# Fitting a Minibinder to a DUF2218 Protein

How does a small protein grip a surface that is both greasy and charged? That was the problem posed by a DUF2218 domain-containing protein from Alphaproteobacteria. At this site, a helix ran into a loop, and hydrophobic side chains lay among charged groups that are costly to strip of water.

The target sequence: MTLFANAIRKSADDALALLPNQTASGVAQTGSASKYLQQLCKHWSHKAEASFDAHQGSVSFADGYRVSMTADDIHLNIQAETGHRGDITKWKDVIESHLIRFAFREDFKIKWAD

The starting minibinder, 92 residues long: MDAKEVFYDVLDLYFDLYDNYSPEKGERFLKFLRKKFPNKEVLSVIEIYLTDDSSREEKALINDFMSKISKEDAEKLKEIVEDFKEIIEEEQ

Here is the predicted structure of the unmutated complex.
């Protein structure tokens, strides 16, 4: 690959980074929001950047997939994000399926905002 | 003895080992469970939950199945959970 061809591909990558990220916002009603938040962050800390405490947490993967959460006594609030060419629908499904599996004592469901 | 609560004890231990310690410790518990638990049908249902992505509908079916296992099987699962906890505690 020539220097000219490399510059063109780098310029295209820079242009794609200007496009907006895909996001989704959801909430689950649960008395165990802090537990699930911390469990998800710990689960992914082996393969992603994770930062969390009892009330908030985030996980960021190198390919641009990201989740942020807050927890109070009755709600788990979830913000899912991916880059413009990511698959936000699949990312929502991945997040939800993990939380459903962790929440084995209850009927856990995320209500996603469109 | 509540069979569903014993199932939850199995899940609690697996997820604690896998997520809070290491995937290898979670797999050790699975190997121990396979070795000690004789009812292959019940074991297969437990392993589906532990190793597959479950839908809400599949989760409900598994919970119903596990709530109806025999008292003998529930007692054996509880014994296995307690035995493995003791093994892990002695390794500290």
């Amino acid at each position: 690959m020539t220097l000219f061809a490399n510059a063109i591909r780098k310029s295209a990558d820079d242009a794609l980074a200007l496009l907006p990220n895909q996001t989704a916002s959801g909430v689950a009603q649960t008395g165990s929001a802090s537990k699930y938040l911390q469990q998800l962050c710990k689960h992914w800390s082996h393969k992603a950047e994770a930062s969390f405490d009892a009330h908030q947490g985030s996980v960021s993967f190198a390919d641009g997939y990201r989740v942020s959460m807050t927890a109070d006594d009755i709600h788990l609030n979830i913000q899912a994000e991916t880059g413009h060419r990511g698959d936000i629908t699949k990312w929502k499904d991945v997040i939800e399926s993990h939380l459903i599996r962790f929440a084995f004592r209850e009927d856990f469901k995320i209500k996603w905002a469109d | 003895m509540d069979a569903k609560e014993v199932f939850y004890d199995v899940l609690d231990l697996y997820f604690d080992l896998y997520d809070n310690y290491s995937p290898e410790k979670g797999e050790r518990f699975l190997k121990f469970l396979r070795k000690k638990f004789p009812n292959k049908e019940v074991l297969s249902v437990i392993e589906i939950y532990l190793t597959d992505d479950s839908s809400r509908e599949e989760k409900a079916l598994i919970n119903d199945f596990m709530s109806k296992i025999s008292k003998e099987d529930a007692e054996k699962l509880k014994e296995i959970v307690e035995d493995f906890k003791e093994i892990i505690e002695e390794e500290q």

All structures and binding effects here were computed, not measured in a laboratory. Each trial mutated the running best, and only predicted improvements were carried forward.

## 1. Asp52Gln + Lys59Glu

The backbone of the binder's loop residue Asp52 hydrogen-bonded to target Arg101. Lys59, on binder helix 4, lay against target Phe104 and bonded to the target backbone at Ile100, Ala103 and Glu106. The computed verdict on the pair: probably a worse binder. No reliable pose emerged. Glutamate would suit backbone carbonyls poorly, but either mutation could have been responsible.

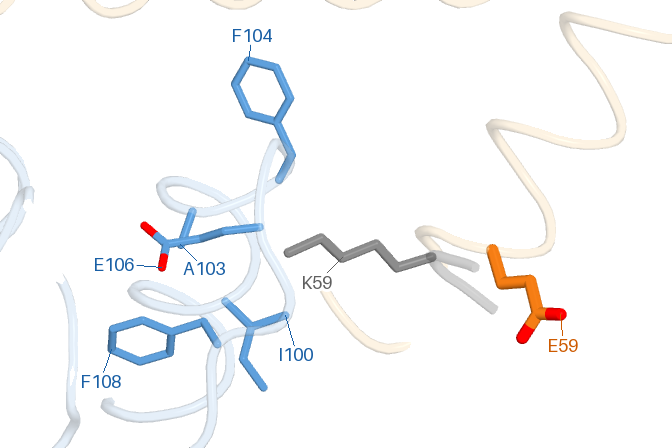
Lys59Glu near target Ile100, Ala103 and Glu106, with the old side chain gray, the new one orange and target residues blue. Dashes in these pictures mark polar contacts in a single prediction; the discussion ignores those that don't recur across predictions.

## 2. Tyr49Ser

Tyr49, on binder helix 3, rested against target Arg101 and Phe104 and hydrogen-bonded to the Arg101 backbone. The prediction gave reason to expect that Tyr49Ser made binding neither stronger nor weaker. The pose was uncertain, leaving this tolerance unexplained.

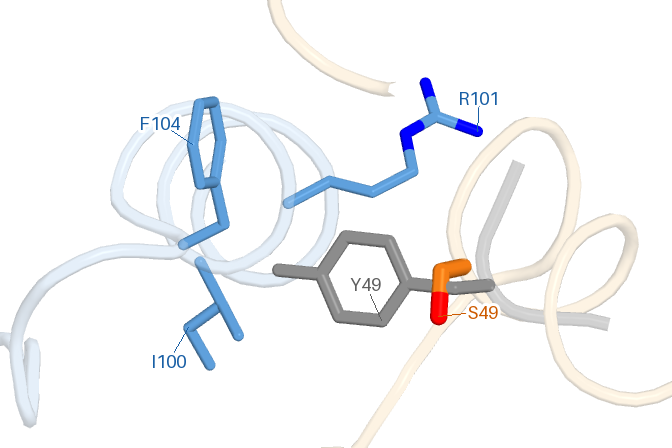
Tyr49Ser beside target Ile100, Arg101 and Phe104.

## 3. Arg56Leu + Lys59Ala

On binder helix 4, Arg56 touched target Ile100 and paired with Asp107, close to the target's positive Lys109, while binder Lys59 held the target backbone. Honestly, the double mutant looked like a wash in the prediction. It could not be placed reliably, so why losing both charges cost so little stayed unclear.

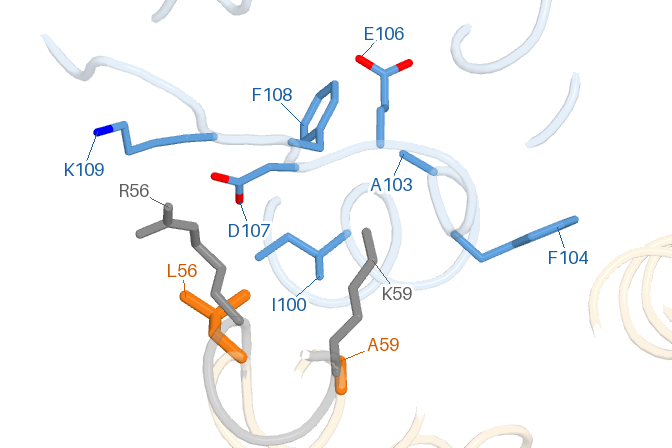
Arg56Leu + Lys59Ala, laid onto the earlier pose, near target Ile100, Phe104 and Asp107.

## 4. Asp12Glu

Asp12, on binder helix 1, touched target Phe104 and formed a salt bridge with Arg105. Carrying Asp12Glu, the binder was predicted to bind better than the running best, and replaced it. Glu12 kept the bridge but left Phe104. Perhaps the extra methylene let the charges meet more comfortably.

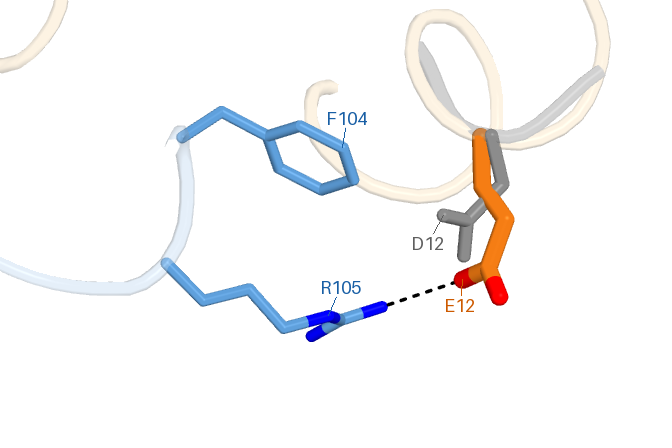
Asp12Glu with target Phe104 and Arg105.

## 5. Leu11Asn

Consider Leu11Asn, on binder helix 1, where leucine leaned on target Phe104. Relative to the running best, predicted affinity was lowered. There was no trustworthy pose to show what the polar amide did beside that ring.

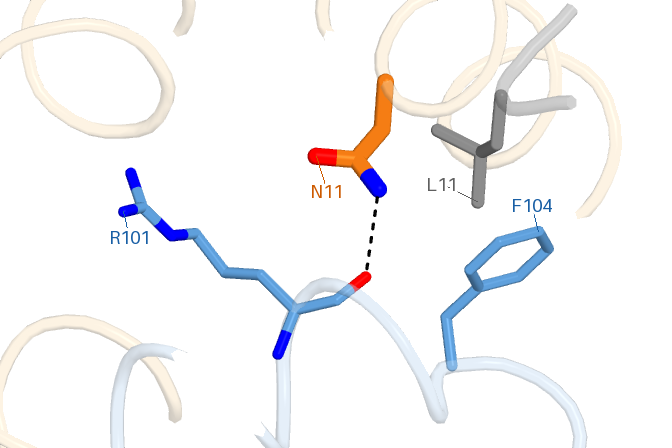
Leu11Asn near target Arg101 and Phe104.

## 6. Asn63Gln

Asn63, on binder helix 4, only grazed target Phe104. The computed reading of Asn63Gln: probably a worse binder. The longer amide may have fitted awkwardly, though the complex was too uncertain to tell.

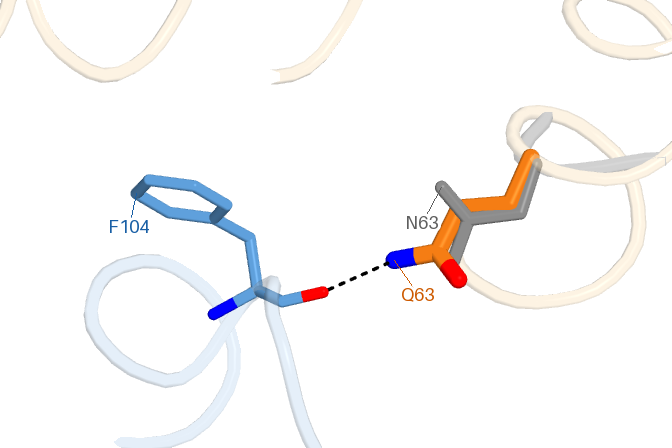
Asn63Gln beside target Phe104.

## 7. Ser54Ile

Ser54, in the binder loop between helices 3 and 4, brushed target Ser97 and Ile100. There was reason to expect that Ser54Ile made binding much stronger, and it joined Asp12Glu in the running best.

Ile54 settled against target Arg101. On binder helix 1, Tyr8 gained a hydrogen bond to the target's Phe104 backbone, Phe15 reached target Phe102, and Glu12 traded its salt bridge for contact with Phe104. Arginine has a greasy stem, and covering it with isoleucine plausibly helped seat the whole interface.

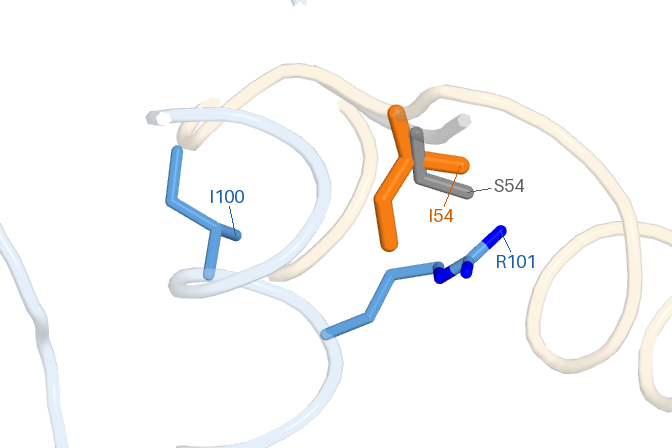
Ser54Ile with target Ile100 and Arg101.

## 8. Lys59Leu

Binder Lys59 now lay against target Ile100 and Phe104, still bonding to the target backbone. Frankly, the Lys59Leu mutant looked like a large step backward in predicted binding. No dependable pose resulted. Leucine's side chain cannot donate hydrogen bonds, although that was at most a partial explanation, since alanine had been tolerated alongside Arg56Leu.

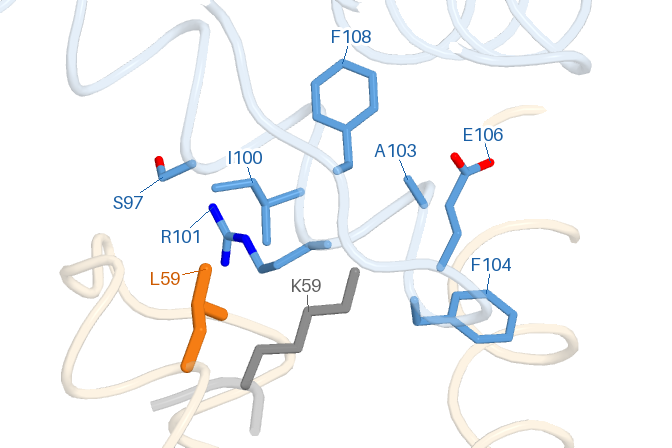
Lys59Leu among target Ile100, Ala103, Phe104 and Glu106.

## 9. Ile54Glu + Arg56Tyr

Binder Ile54 covered target Arg101, while binder Arg56 touched target Ile100 and Lys109 and paired with Asp107. Carrying both mutations, the binder was predicted to bind far worse than the running best.

The pose shifted. Glu54 paired with target Lys90, both new residues hydrogen-bonded to Arg101, and binder Tyr49 lost its hold on target Phe104 and the Arg101 backbone. The new polar contacts apparently could not repay the loss of the earlier arrangement.

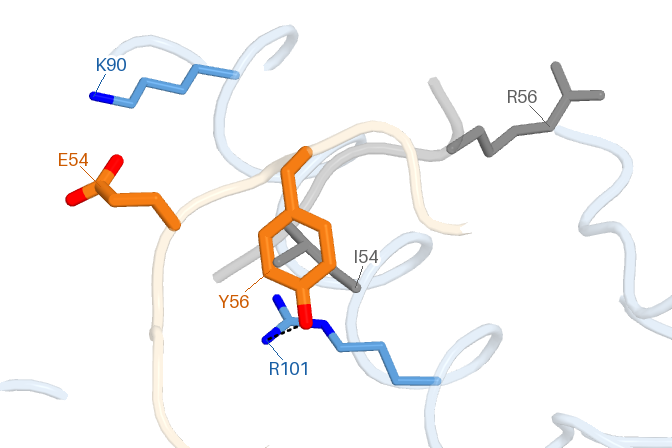
Ile54Glu + Arg56Tyr near target Lys90 and Arg101, with the old binder laid onto the new pose.

## 10. Lys59Val

Consider Lys59Val, which replaced the binder lysine reaching the target backbone with a short, branched residue. Modelled affinity fell far below that of the running best. Val59 touched target Arg101 instead, and binder Phe15 left Arg101 and Phe104 for target His43. In this background, losing the lysine seemed to let the binder slide.

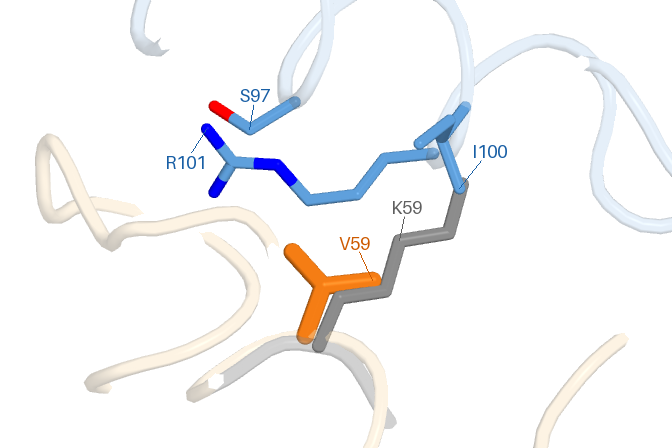
Lys59Val near target Ser97, Ile100 and Arg101, with the old binder laid onto the new pose.

## 11. Glu12Asp + Pro23Gln

Binder Glu12 touched target Phe104, and Pro23, on binder helix 2, rested on target His46. The computed verdict: probably a much worse binder. Asp12 touched Phe104 and paired with target Arg105, but Gln23 found no lasting partner, and binder Tyr8 lost its hydrogen bond. Both undoing an earlier gain and abandoning His46 may have contributed.

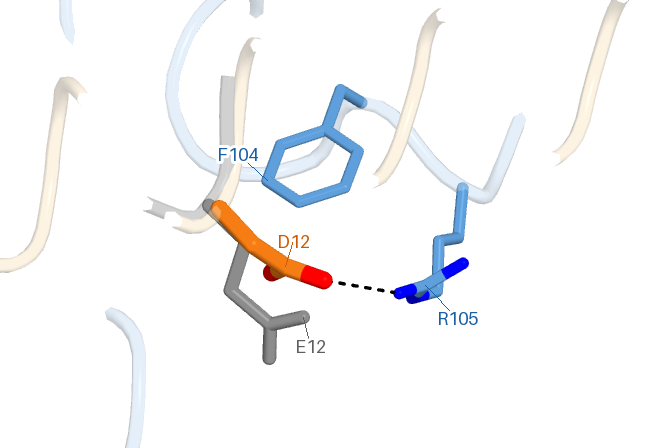
Glu12Asp with target Phe104 and Arg105.

## 12. Phe15Leu

Phe15, on binder helix 1, nestled among target Arg101, Phe102 and Phe104. There was reason to expect that Phe15Leu left binding about as strong as before. Leucine reached the same residues, with some rearrangement around the binder loop, suggesting that hydrophobic bulk mattered more than aromaticity. The running best kept phenylalanine.

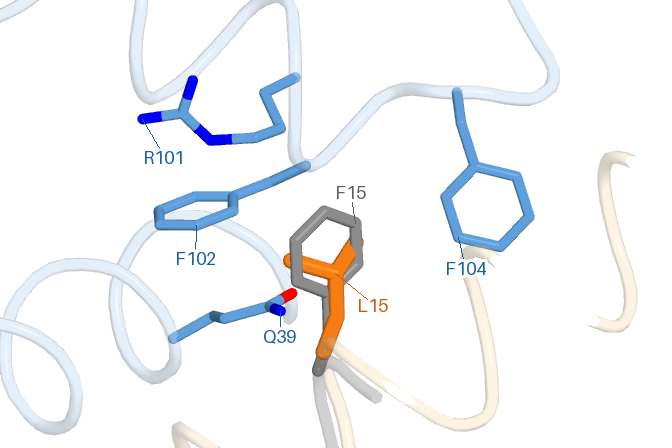
Phe15Leu among target Arg101, Phe102 and Phe104.

## 13. Tyr49Phe + Arg56Lys

Binder Tyr49 bonded to the target's Arg101 backbone, and binder Arg56 spanned target Ile100, Asp107 and Lys109. Honestly, this mutant looked like a major setback in the prediction. Phe49 kept its ring contacts without the hydrogen bond, while Lys56 kept only the Asp107 salt bridge. Serine's earlier tolerance at position 49 cast suspicion on Lys56, but this trial could not separate them.

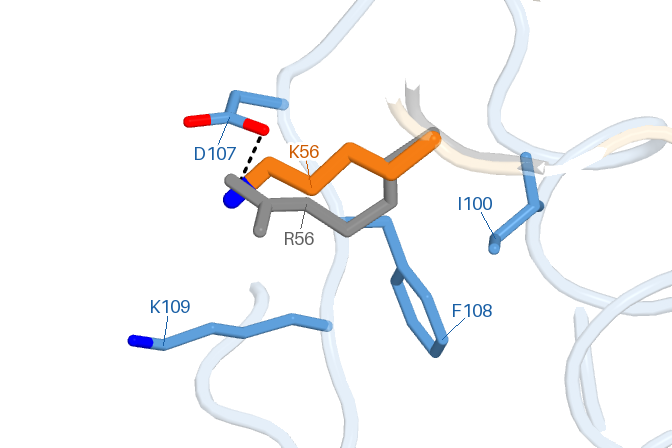
Arg56Lys near target Ile100, Asp107 and Lys109.

## 14. Tyr8Pro

Tyr8, on binder helix 1, lay across target Phe104 and Arg105 and bonded to the Phe104 backbone. Carrying Tyr8Pro, the binder was expected to bind far worse than the running best. Pro8 merely touched Phe104, and binder Glu5 lost its bridge to Arg105, although Glu12 regained one. Proline, small and lacking a backbone NH, probably both reduced coverage and disturbed the helix.

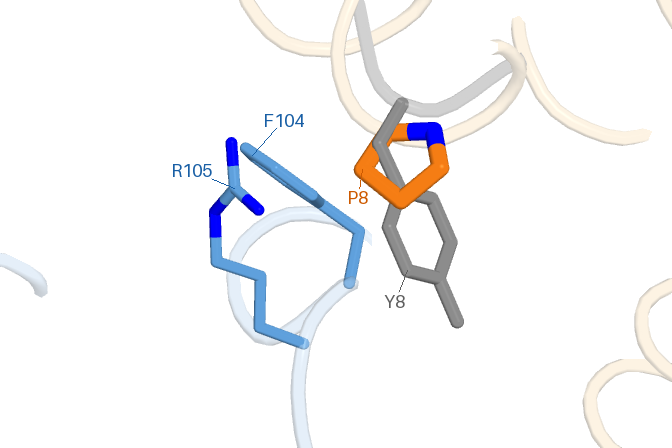
Tyr8Pro beside target Phe104 and Arg105.

## 15. Glu5Ala + Lys59Tyr

Consider Glu5Ala + Lys59Tyr. Glu5, on binder helix 1, paired with target Arg105, while binder Lys59 bonded to the target backbone. Predicted affinity dropped steeply relative to the running best. Ala5 made no consistent contact, and Tyr59 touched target Ile100 and Phe104 while bonding to the backbone of Phe104 and Glu106. A hydroxyl may have been a poor substitute for an ammonium group, but the missing Glu5 bridge could also have mattered.

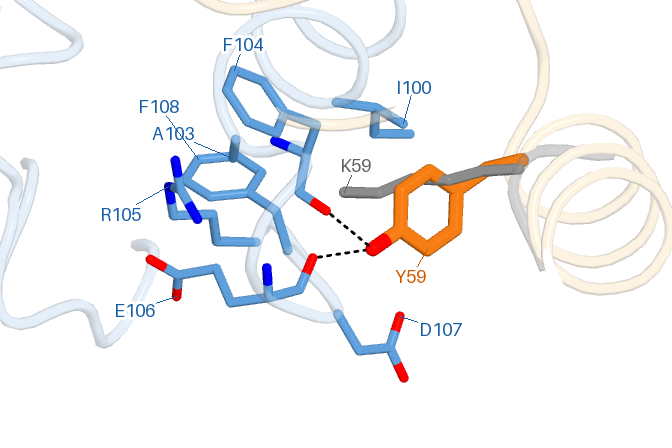
Lys59Tyr among target Ile100, Phe104 and Glu106.

## 16. Arg56Lys

Here binder Arg56, which touched target Ile100 and Lys109 and paired with Asp107, was mutated alone. The computed reading: probably a far worse binder. Lys56 scarcely reached Ile100 or Lys109 and made no salt bridge, and binder Asp53 lost its hydrogen bond to target Ser97. Charge alone seemed insufficient: both lysine variants lacked the packing that arginine's longer, flat-ended side chain supplied.

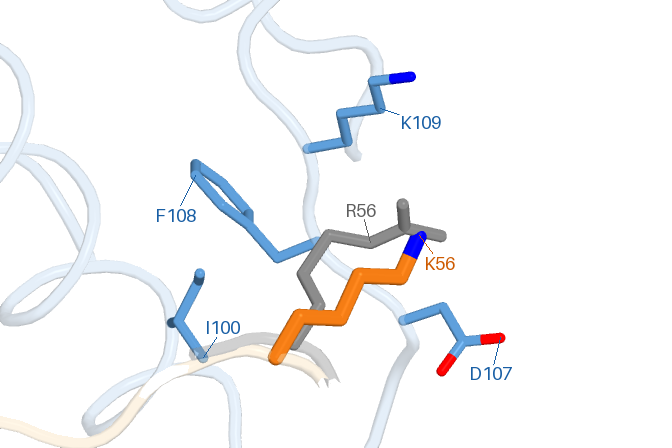
Arg56Lys with target Ile100, Asp107 and Lys109.

## 17. Leu50Trp

Leu50, on binder helix 3, made only glancing contact with target Arg101. There was reason to expect that Leu50Trp made binding much weaker. The bulky indole may have crowded its neighbours, but without a credible pose that remained a guess.

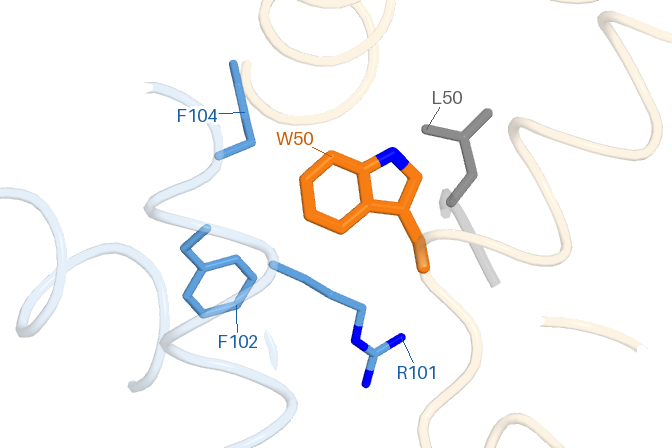
Leu50Trp near target Arg101, Phe102 and Phe104.

## 18. Pro23His

Pro23, on binder helix 2, sat against target His46. Frankly, the Pro23His mutant looked like a step backward in modelled binding. His23 still touched His46, and binder Glu12 even regained its bridge to target Arg105, so the contacts did not explain the loss. Proline's rigidity may have helped shape this part of the binder.

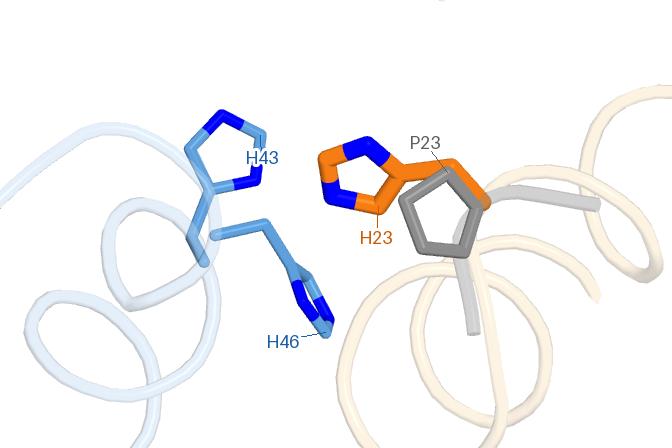
Pro23His beside target His43 and His46.

## 19. Leu11Asn + Phe84Met

Binder Leu11 leaned on target Phe104, whereas Phe84, on binder helix 5, had no persistent target contact. Carrying both mutations, the binder was predicted to bind better than the running best, and took its place.

Asn11 still touched Phe104, and Met84 stayed off the interface. The binder backbone gained hydrogen bonds from Leu50 to target Arg101 and from Ile54 to target Ser97, while binder Tyr8 and Asp53 lost hydrogen bonds and Arg56 left target Ile100. Leu11Asn alone had fared worse before Ser54Ile arrived, so the gain might have reflected Met84, the changed background or their combination.

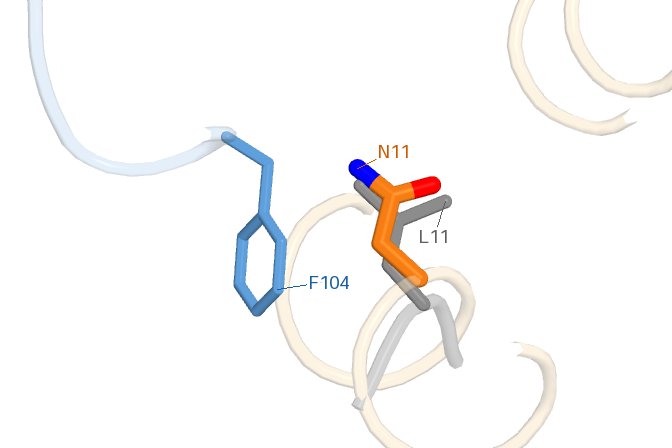
Leu11Asn beside target Phe104.

## What this target wanted

The overall best design carried Leu11Asn + Asp12Glu + Ser54Ile + Phe84Met. It was predicted to bind far better than the start, with a confidently modelled interface.

Its sequence: MDAKEVFYDVNELYFDLYDNYSPEKGERFLKFLRKKFPNKEVLSVIEIYLTDDISREEKALINDFMSKISKEDAEKLKEIVEDMKEIIEEEQ

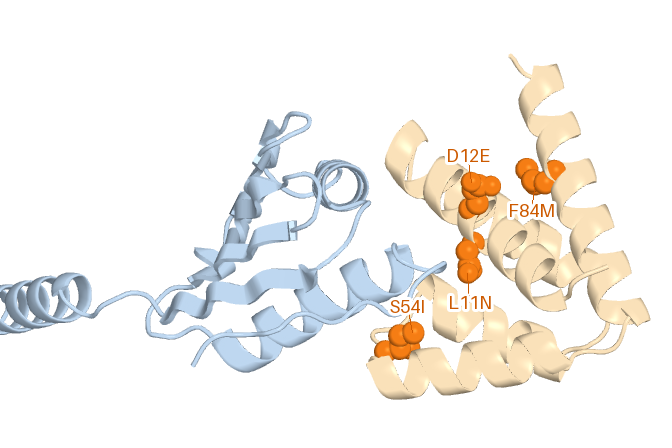
The final complex, with the target pale blue, the binder pale orange and side chains differing from the start as orange spheres.

The predictions favored a binder that wrapped target Arg101 and Phe104. Binder positions 8, 11, 12, 15 and 49 surrounded Phe104, with tyrosine preferred to proline at 8, glutamate to aspartate at 12, and either phenylalanine or leucine serving at 15. Position 49 tolerated serine, and asparagine at 11 depended on context. The largest gain came from hydrophobic isoleucine at 54, against Arg101.

Around that centre, the favored design paired binder Glu5 with target Arg105, binder Asp53 with target Arg101, and binder Arg56 with target Asp107, while Lys59 donated hydrogen bonds to the target backbone. On the other flank, binder Tyr18, Asp19 and Pro23 met the target stretch from Gln39 to His46.

The predictions discouraged tryptophan at binder position 50, glutamine at 63, and replacing Pro23, Arg56 or Lys59, with the neutral Arg56Leu + Lys59Ala pair an unexplained exception. They also gave little reason to chase salt bridges alone, since several variants gained one and still lost predicted affinity.